The target is a DUF86 domain-containing protein from Methanomicrobiales, possibly a single domain of a longer chain. Its binding site spans helical surface and neighbouring loops, and the binder is a nanobody of 122 residues. All structures and binding outcomes described here are computational predictions, and none has been measured experimentally.

Target sequence: MKTDKMFTLHIRDETLFLEENTKGLTFEKLDTDRVVQHFVQKSLEIIGEASKKLSDEQKAQCPAISWNSVSGMRDRLTHSYFDINWEIVWNVLQNDIQPLKKCILKIISANGWG

Starting nanobody sequence: QVQLQESGGGLVQAGGSLRLSCAASGTIISINRMGWYRQAPGKEREFVATIITARGTEYADSVKGRFTISRDNAKNTVYLQMNSLKPEDTAVYYCAVLLRLFGDPELGADYWGQGTQVTVSS

Predicted complex (target, then binder):
Amino acid sequence: MKTDKMFTLHIRDETLFLEENTKGLTFEKLDTDRVVQHFVQKSLEIIGEASKKLSDEQKAQCPAISWNSVSGMRDRLTHSYFDINWEIVWNVLQNDIQPLKKCILKIISANGWG
Amino acid sequence: QVQLQESGGGLVQAGGSLRLSCAASGTIISINRMGWYRQAPGKEREFVATIITARGTEYADSVKGRFTISRDNAKNTVYLQMNSLKPEDTAVYYCAVLLRLFGDPELGADYWGQGTQVTVSS
Repeated sequence: MKTDKMFTLHIRDETLFLEENTKGLTFEKLDTDRVVQHFVQKSLEIIGEASKKLSDEQKAQCPAISWNSVSGMRDRLTHSYFDINWEIVWNVLQNDIQPLKKCILKIISANGWG
Repeated sequence: QVQLQESGGGLVQAGGSLRLSCAASGTIISINRMGWYRQAPGKEREFVATIITARGTEYADSVKGRFTISRDNAKNTVYLQMNSLKPEDTAVYYCAVLLRLFGDPELGADYWGQGTQVTVSS
């Protein structure tokens, strides 16, 4: 079984990756560029998978995050319809990644996992 | 800035129904998540419902099965259909915009309307 440390560090790594690699990104490019689409989808999938396995104890350190919403994003990205709503993805990149990263960095600091 | 204008409040007998509307206007921002909150006299404002698109809905436990949130994205208008109203539903109802999709709606919203009074008499 994998540990809370590993899941927390996976979320950290993917939020940092998304933040760095979407600097200056436009909605038009997100909506049309398969390379961008693939790495954004994969990073969100990893974040969603790791968040499902992170314990409630660690999640409680970040009550402002709706962890069910984070997990639900992963499920939608893998659904059989293959119909990703890029407006939703865009909103996550613009408004949700940085608060999630900030929370994850707090969890890491609180546990001395840095 | 986002401006929100609620309408449809009023006085209704217990067991009755009301439909609230809220139109959003202002500068173009991503308005992906809208919701309704309420504040009864002497109480804190509480979450009622949110909607992201036609299918991303969330409800407070106290209104599940009785209230339905819906949205007309072309008009940037959100609706709250309130059925089987009870005296404890009496409150000022506020339309809201939430910028964060992963944010807990019980912690509040980013933009607020001025509110519309709903009064349910027994």

Numbering runs sequentially along each chain and follows no antibody scheme. At the outset, the binder's CDR3 supplies most of the interface. Its Phe102 lies against target Ser69, Val70, Met73, Val92 and Asp96, while the loop's backbone hydrogen-bonds to target Ala64, Ser66, Asn91 and Asp96. Each variant is made from, and compared with, the best design so far, called the parent sequence.

The first replacement, Arg100 to Gly in CDR3, is predicted to leave binding about where it was. The arginine rests against target Asn95 and Pro99, whereas glycine forms a backbone hydrogen bond to target Asn91. The exchange appears to be an even one, and the parent sequence stands.

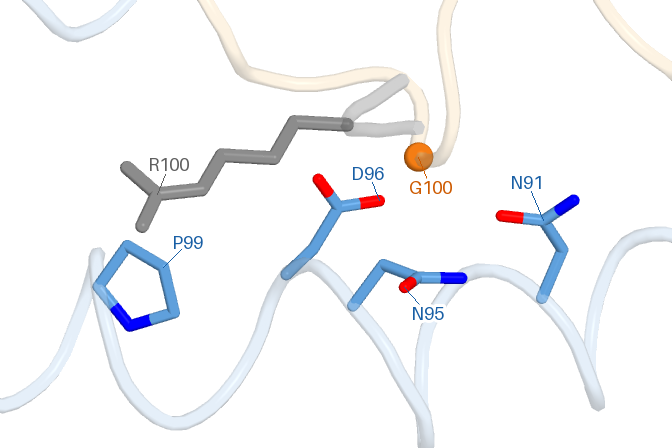
Arg100 to Gly near target Asn91, Asn95, Asp96 and Pro99, with the old side chain in gray, the new in orange and target residues in blue. The close-ups each come from a single predicted structure, whose polar contacts are dashed; the text follows the consensus of the predictions, so the two can differ.

When Ile31 to Arg in CDR1 is applied with Leu99 to Lys and Asp104 to Asn in CDR3, predicted binding strengthens. Ile31 has no stable contact, but arginine forms a salt bridge with target Glu87 and a backbone hydrogen bond to Asn91. Lys99 gives up the leucine's backbone bond to Asn91 and only grazes the target. Asn104 retains the contacts with target Ala64 and adds a hydrogen bond to the Pro63 backbone. In CDR2, binder Glu58 also gains a salt bridge with target Arg76. The credit cannot be apportioned from this variant, and all three replacements enter the parent sequence.

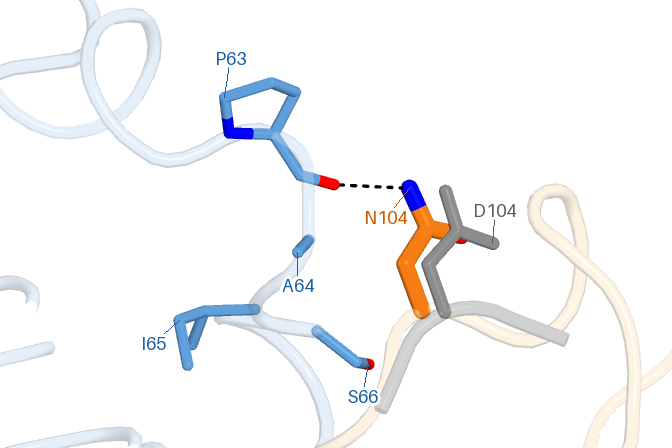
Asp104 to Asn beside target Pro63, Ala64, Ile65 and Ser66.

Modelled binding for Thr57 to Lys, in CDR2, is neither helped nor hurt. The threonine only brushes target Arg76 and the lysine finds no lasting partner, so little seems to be at stake. Thr57 stays.

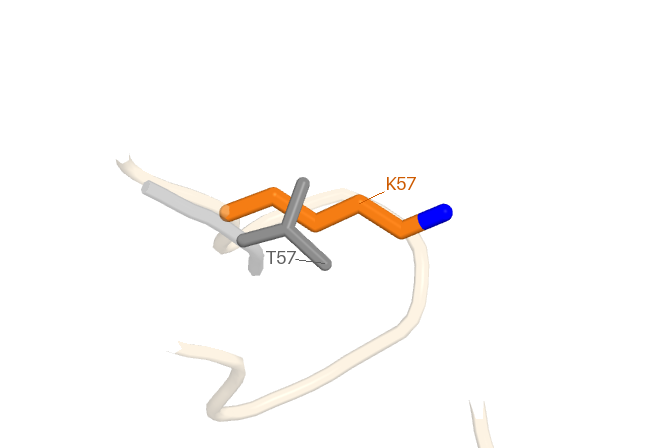
Thr57 to Lys, with no target residue near enough to be drawn.

Relative to the parent sequence, Arg100 to Trp weakens the predicted association. Tryptophan keeps the contact with target Pro99, reaches Ala64 and Asp96, and hydrogen-bonds to the latter, but the salt bridge from binder Glu58 to target Arg76 disappears. The bulky ring may gain local contact at the expense of the fit elsewhere, and it is not retained.

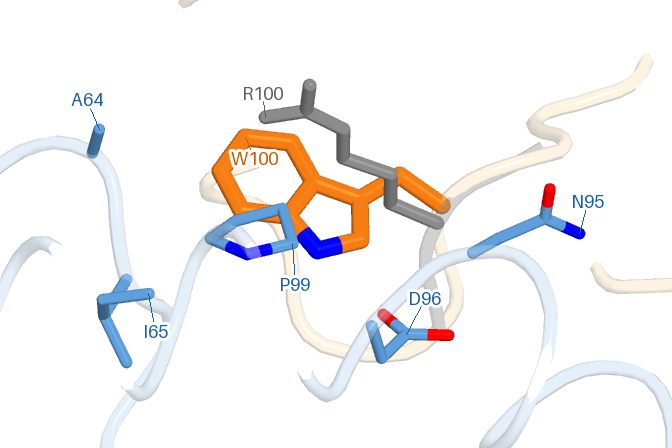
Arg100 to Trp among target Ala64, Ile65, Asn95, Asp96 and Pro99.

Gly103 to Asn, in CDR3, is expected to make the binder less potent. Both residues merely skim target Ala64, Ser66 and Asp96, so their own contacts do not explain the result, although binder Glu58 loses hold of target Arg76. Glycine may permit a backbone conformation that suits this loop, and it is kept.

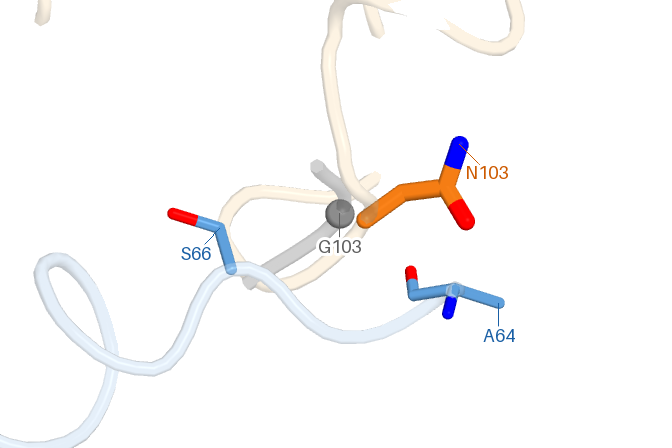
Gly103 to Asn beside target Ala64 and Ser66.

The Ser30 to Arg variant, in CDR1, is expected to bind on par with the parent sequence. Serine lies at the fringe of target Asn85, Glu87 and Ile88, while arginine makes a salt bridge with Glu87. Binder Arg31 already pairs with that carboxylate, which may be why another positive charge adds little. The replacement is set aside.

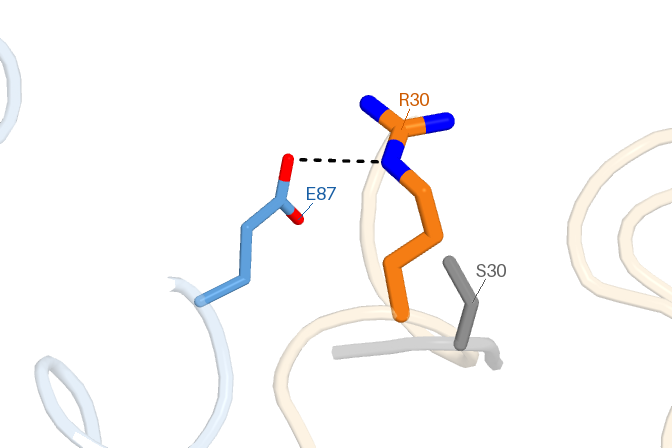
Ser30 to Arg beside target Glu87.

Leu101 to Arg, in CDR3, severely impairs predicted binding. The leucine nestles against target Ile88, Asn91 and Val92, with its backbone bonded to Asp96. With arginine, no reliable binding arrangement emerges, so new contacts cannot be described. A long, charged side chain probably suits this largely nonpolar patch poorly, and the parent sequence is unchanged.

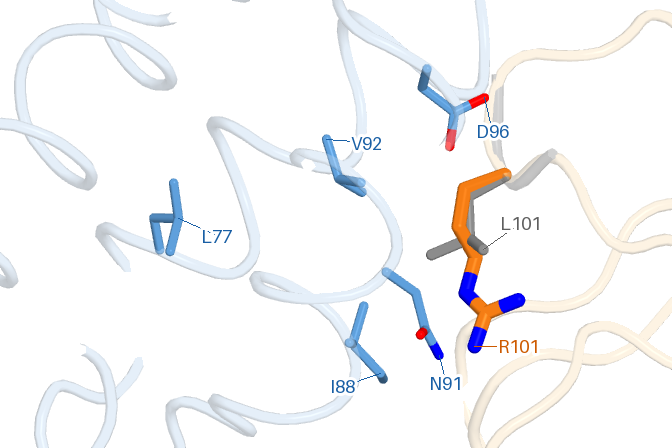
Leu101 to Arg among target Leu77, Ile88, Asn91, Val92 and Asp96.

When Arg100 to Met is applied, modelled binding persists essentially unchanged. Methionine touches target Pro99 as arginine does, suggesting that the positive charge contributes little here. The variant is not carried forward.

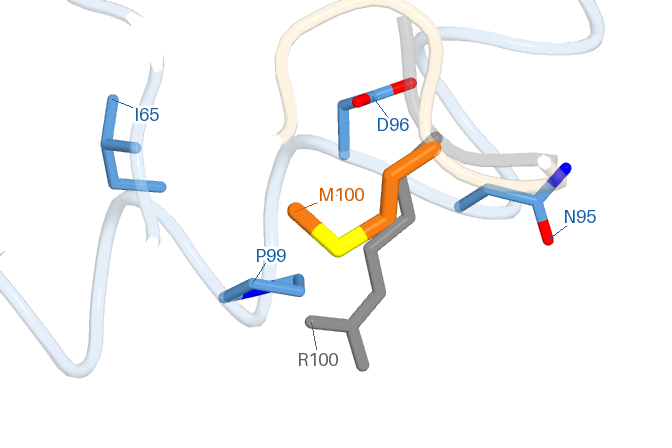
Arg100 to Met near target Ile65, Asn95, Asp96 and Pro99.

The next variant combines Ser30 to Thr, Asn104 to Pro and Leu107 to Ala, which together hurt predicted binding. Thr30 remains peripheral. Pro104 still touches target Ala64 but, having neither a backbone NH nor a side-chain amide, loses the hydrogen bonds to Ala64 and Pro63. Ala107, in CDR3, lacks the leucine's contact with Ala64. Either loss could matter, but their effects are not separated, and none of the three replacements is kept.

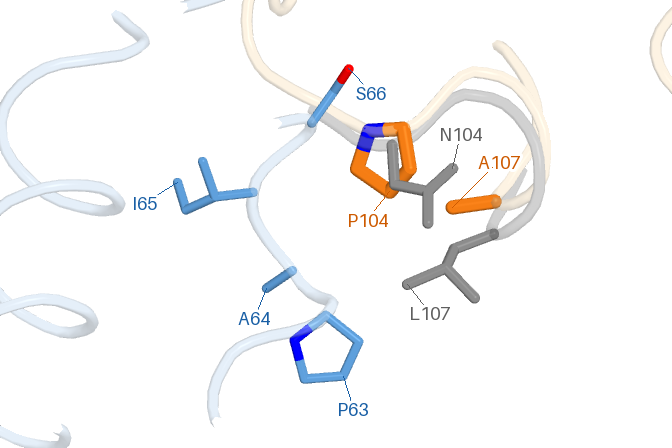
Asn104 to Pro and Leu107 to Ala beside target Pro63, Ala64, Ile65 and Ser66.

Relative to the current parent sequence, Arg100 to Gly strengthens the computed association. Contact with target Pro99 again gives way to a backbone hydrogen bond to Asn91. Binder Arg55, in CDR2, also gains a hydrogen bond to target Thr78, and Phe102 reaches target Leu100. The same replacement is neutral in the starting design, so its value depends on context. One possibility is that it now makes up for the Asn91 bond lost with Leu99. Gly100 joins the parent sequence.

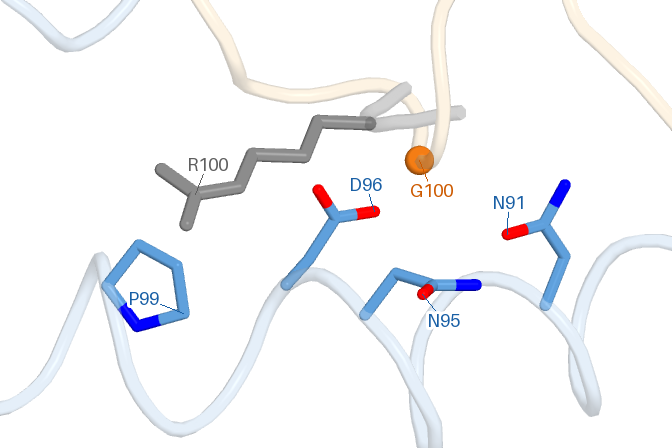
Arg100 to Gly near target Asn91, Asn95, Asp96 and Pro99.

Asn104 to Asp, which restores the starting residue, is expected to lower potency. Aspartate preserves the backbone pairing with target Ala64 but loses the close fit against it and the hydrogen bond to Pro63. An amide can donate a hydrogen bond to a backbone carbonyl, whereas a carboxylate cannot. This isolated comparison suggests that Asn104 contributes to the earlier three-replacement gain, and it stays.

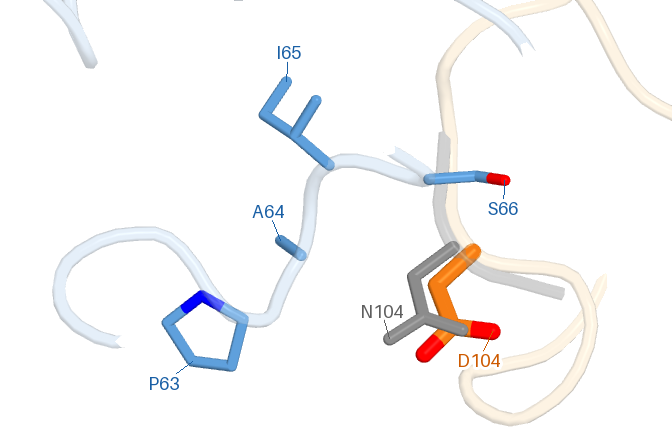
Asn104 to Asp beside target Pro63, Ala64, Ile65 and Ser66.

The Gly103 to Asp variant is predicted to show weaker binding than the parent sequence. Where glycine makes only glancing contact, aspartate brings a negative charge close to target Asp96. Binder Arg55 loses its bonds to target Asp75 and Thr78, and Gly100 its bond to Asn91. Repulsion may contribute, but neutral asparagine is also unfavorable here, which points to a more general preference for glycine. Gly103 remains.

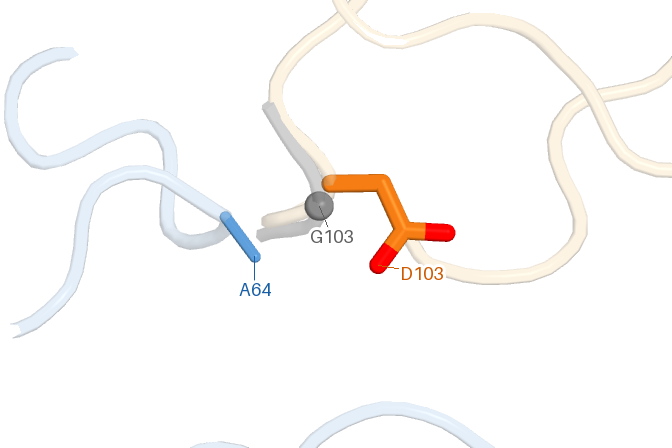
Gly103 to Asp beside target Ala64.

A variant carrying Gly100 to Asp, Gly103 to Pro and Pro105 to Asp greatly impairs predicted binding. In the parent sequence, Gly100 bonds to target Asn91, while Gly103 and Pro105 lie at the edge of contact near Ser66. The variant cannot be placed on the target with confidence. Altered loop flexibility and added negative charge near target Asp96 are plausible causes, but no single replacement can be blamed, and all are discarded.

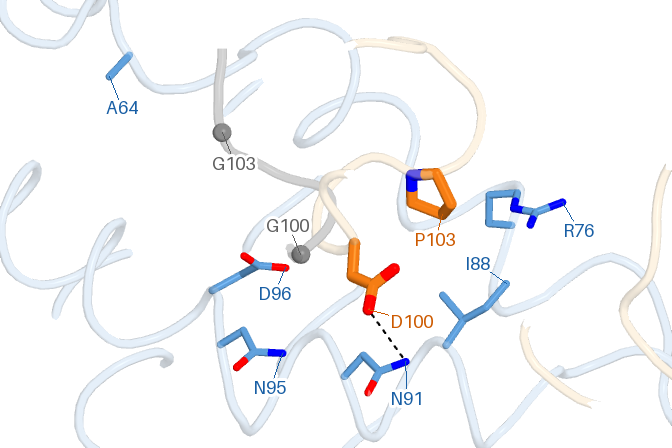
Gly100 to Asp and Gly103 to Pro, with target Ala64, Arg76, Ile88, Asn91, Asn95 and Asp96.

When Leu101 to Val is applied, predicted binding strengthens. Valine keeps the contact with target Val92 and the backbone bond to Asp96, gives up Ile88 and a backbone bond to Ser69, and meets Arg76. Binder Thr57 also gains a backbone hydrogen bond to Arg76. A shorter side chain that is still nonpolar may let CDR2 and CDR3 settle together around this target arginine. Val101 is adopted into the parent sequence.

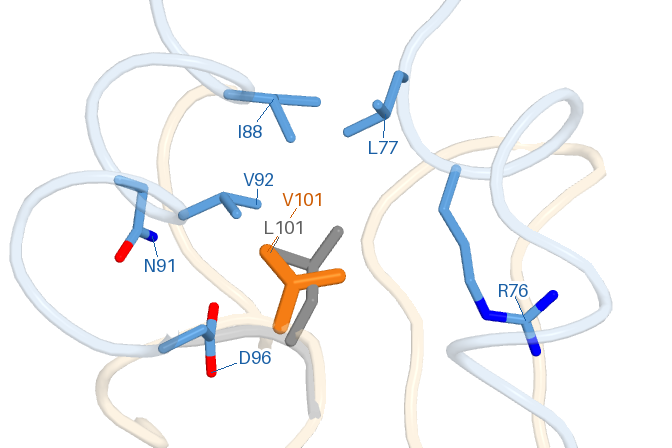
Leu101 to Val among target Arg76, Leu77, Ile88, Asn91, Val92 and Asp96.

Modelled binding for Ile52 to Phe, in CDR2, is badly hurt. Isoleucine touches both target Arg76 and Ile88, whereas phenylalanine retains only Ile88. Binder Thr53 loses its contacts with target Asp75 and Arg76, and Arg55 no longer lies against Asp75. The larger ring probably displaces this stretch of CDR2, and Ile52 is kept.

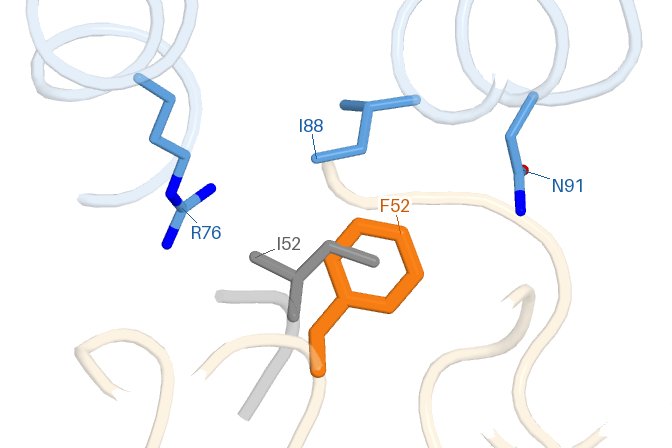
Ile52 to Phe near target Arg76, Ile88 and Asn91.

Relative to the parent sequence, Leu107 to Val weakens the predicted association. Leucine rests against target Ala64, but valine scarcely reaches Ala64 or Pro63, and the backbone bond from binder Thr57 to target Arg76 is lost. Side-chain length appears to matter here, consistent with the contact lost by Ala107 earlier. Leu107 stays.

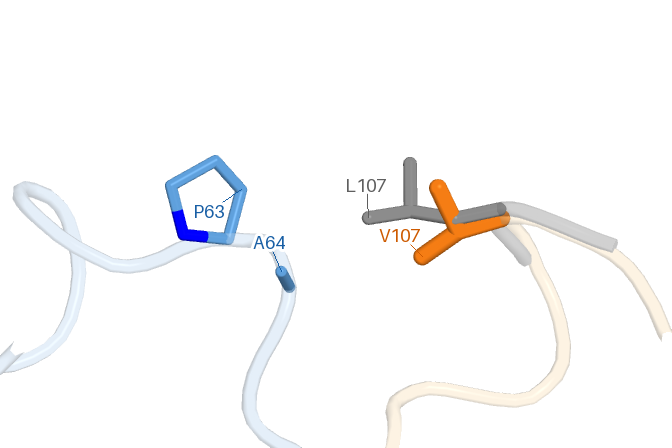
Leu107 to Val beside target Pro63 and Ala64.

The best design overall is therefore the Val101 variant, which carries Ile31 to Arg, Leu99 to Lys, Arg100 to Gly, Leu101 to Val and Asp104 to Asn. It is predicted to bind far better than the starting nanobody, with a confidently modelled interface.

Final sequence: QVQLQESGGGLVQAGGSLRLSCAASGTIISRNRMGWYRQAPGKEREFVATIITARGTEYADSVKGRFTISRDNAKNTVYLQMNSLKPEDTAVYYCAVLKGVFGNPELGADYWGQGTQVTVSS

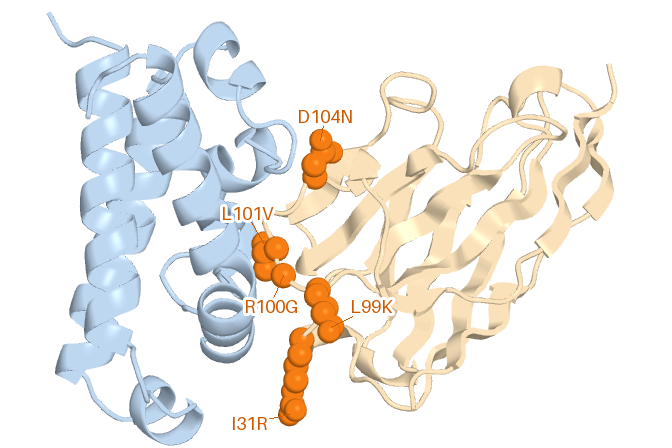
The final complex, with the target in pale blue, the binder in pale orange and side chains that differ from the start as orange spheres.

Taken together, the predictions favor an interface centred on CDR3. Binder Phe102, never varied here, lays its aromatic ring against target Val70, Met73 and Val92, and the loop's backbone bonds to Ala64, Ser66, Asn91 and Asp96. Around it, the preferred residues are a compact nonpolar side chain at 101, glycine at 103 and, in the improved background, glycine at 100. The target's Pro63–Ala64 loop is best served by an amide at binder position 104 and a leucine's reach at 107. In CDR2, Ile52 fits against target Arg76 and Ile88, with Thr53, Arg55 and Thr57 engaging Asp75 and Arg76. In CDR1, Arg31 complements target Glu87, although its benefit is not isolated and a second arginine at 30 brings no clear gain. The predictions disfavor bulky aromatics at 52 and 100, arginine at 101, asparagine or aspartate at 103, aspartate at 104 and a shorter side chain at 107.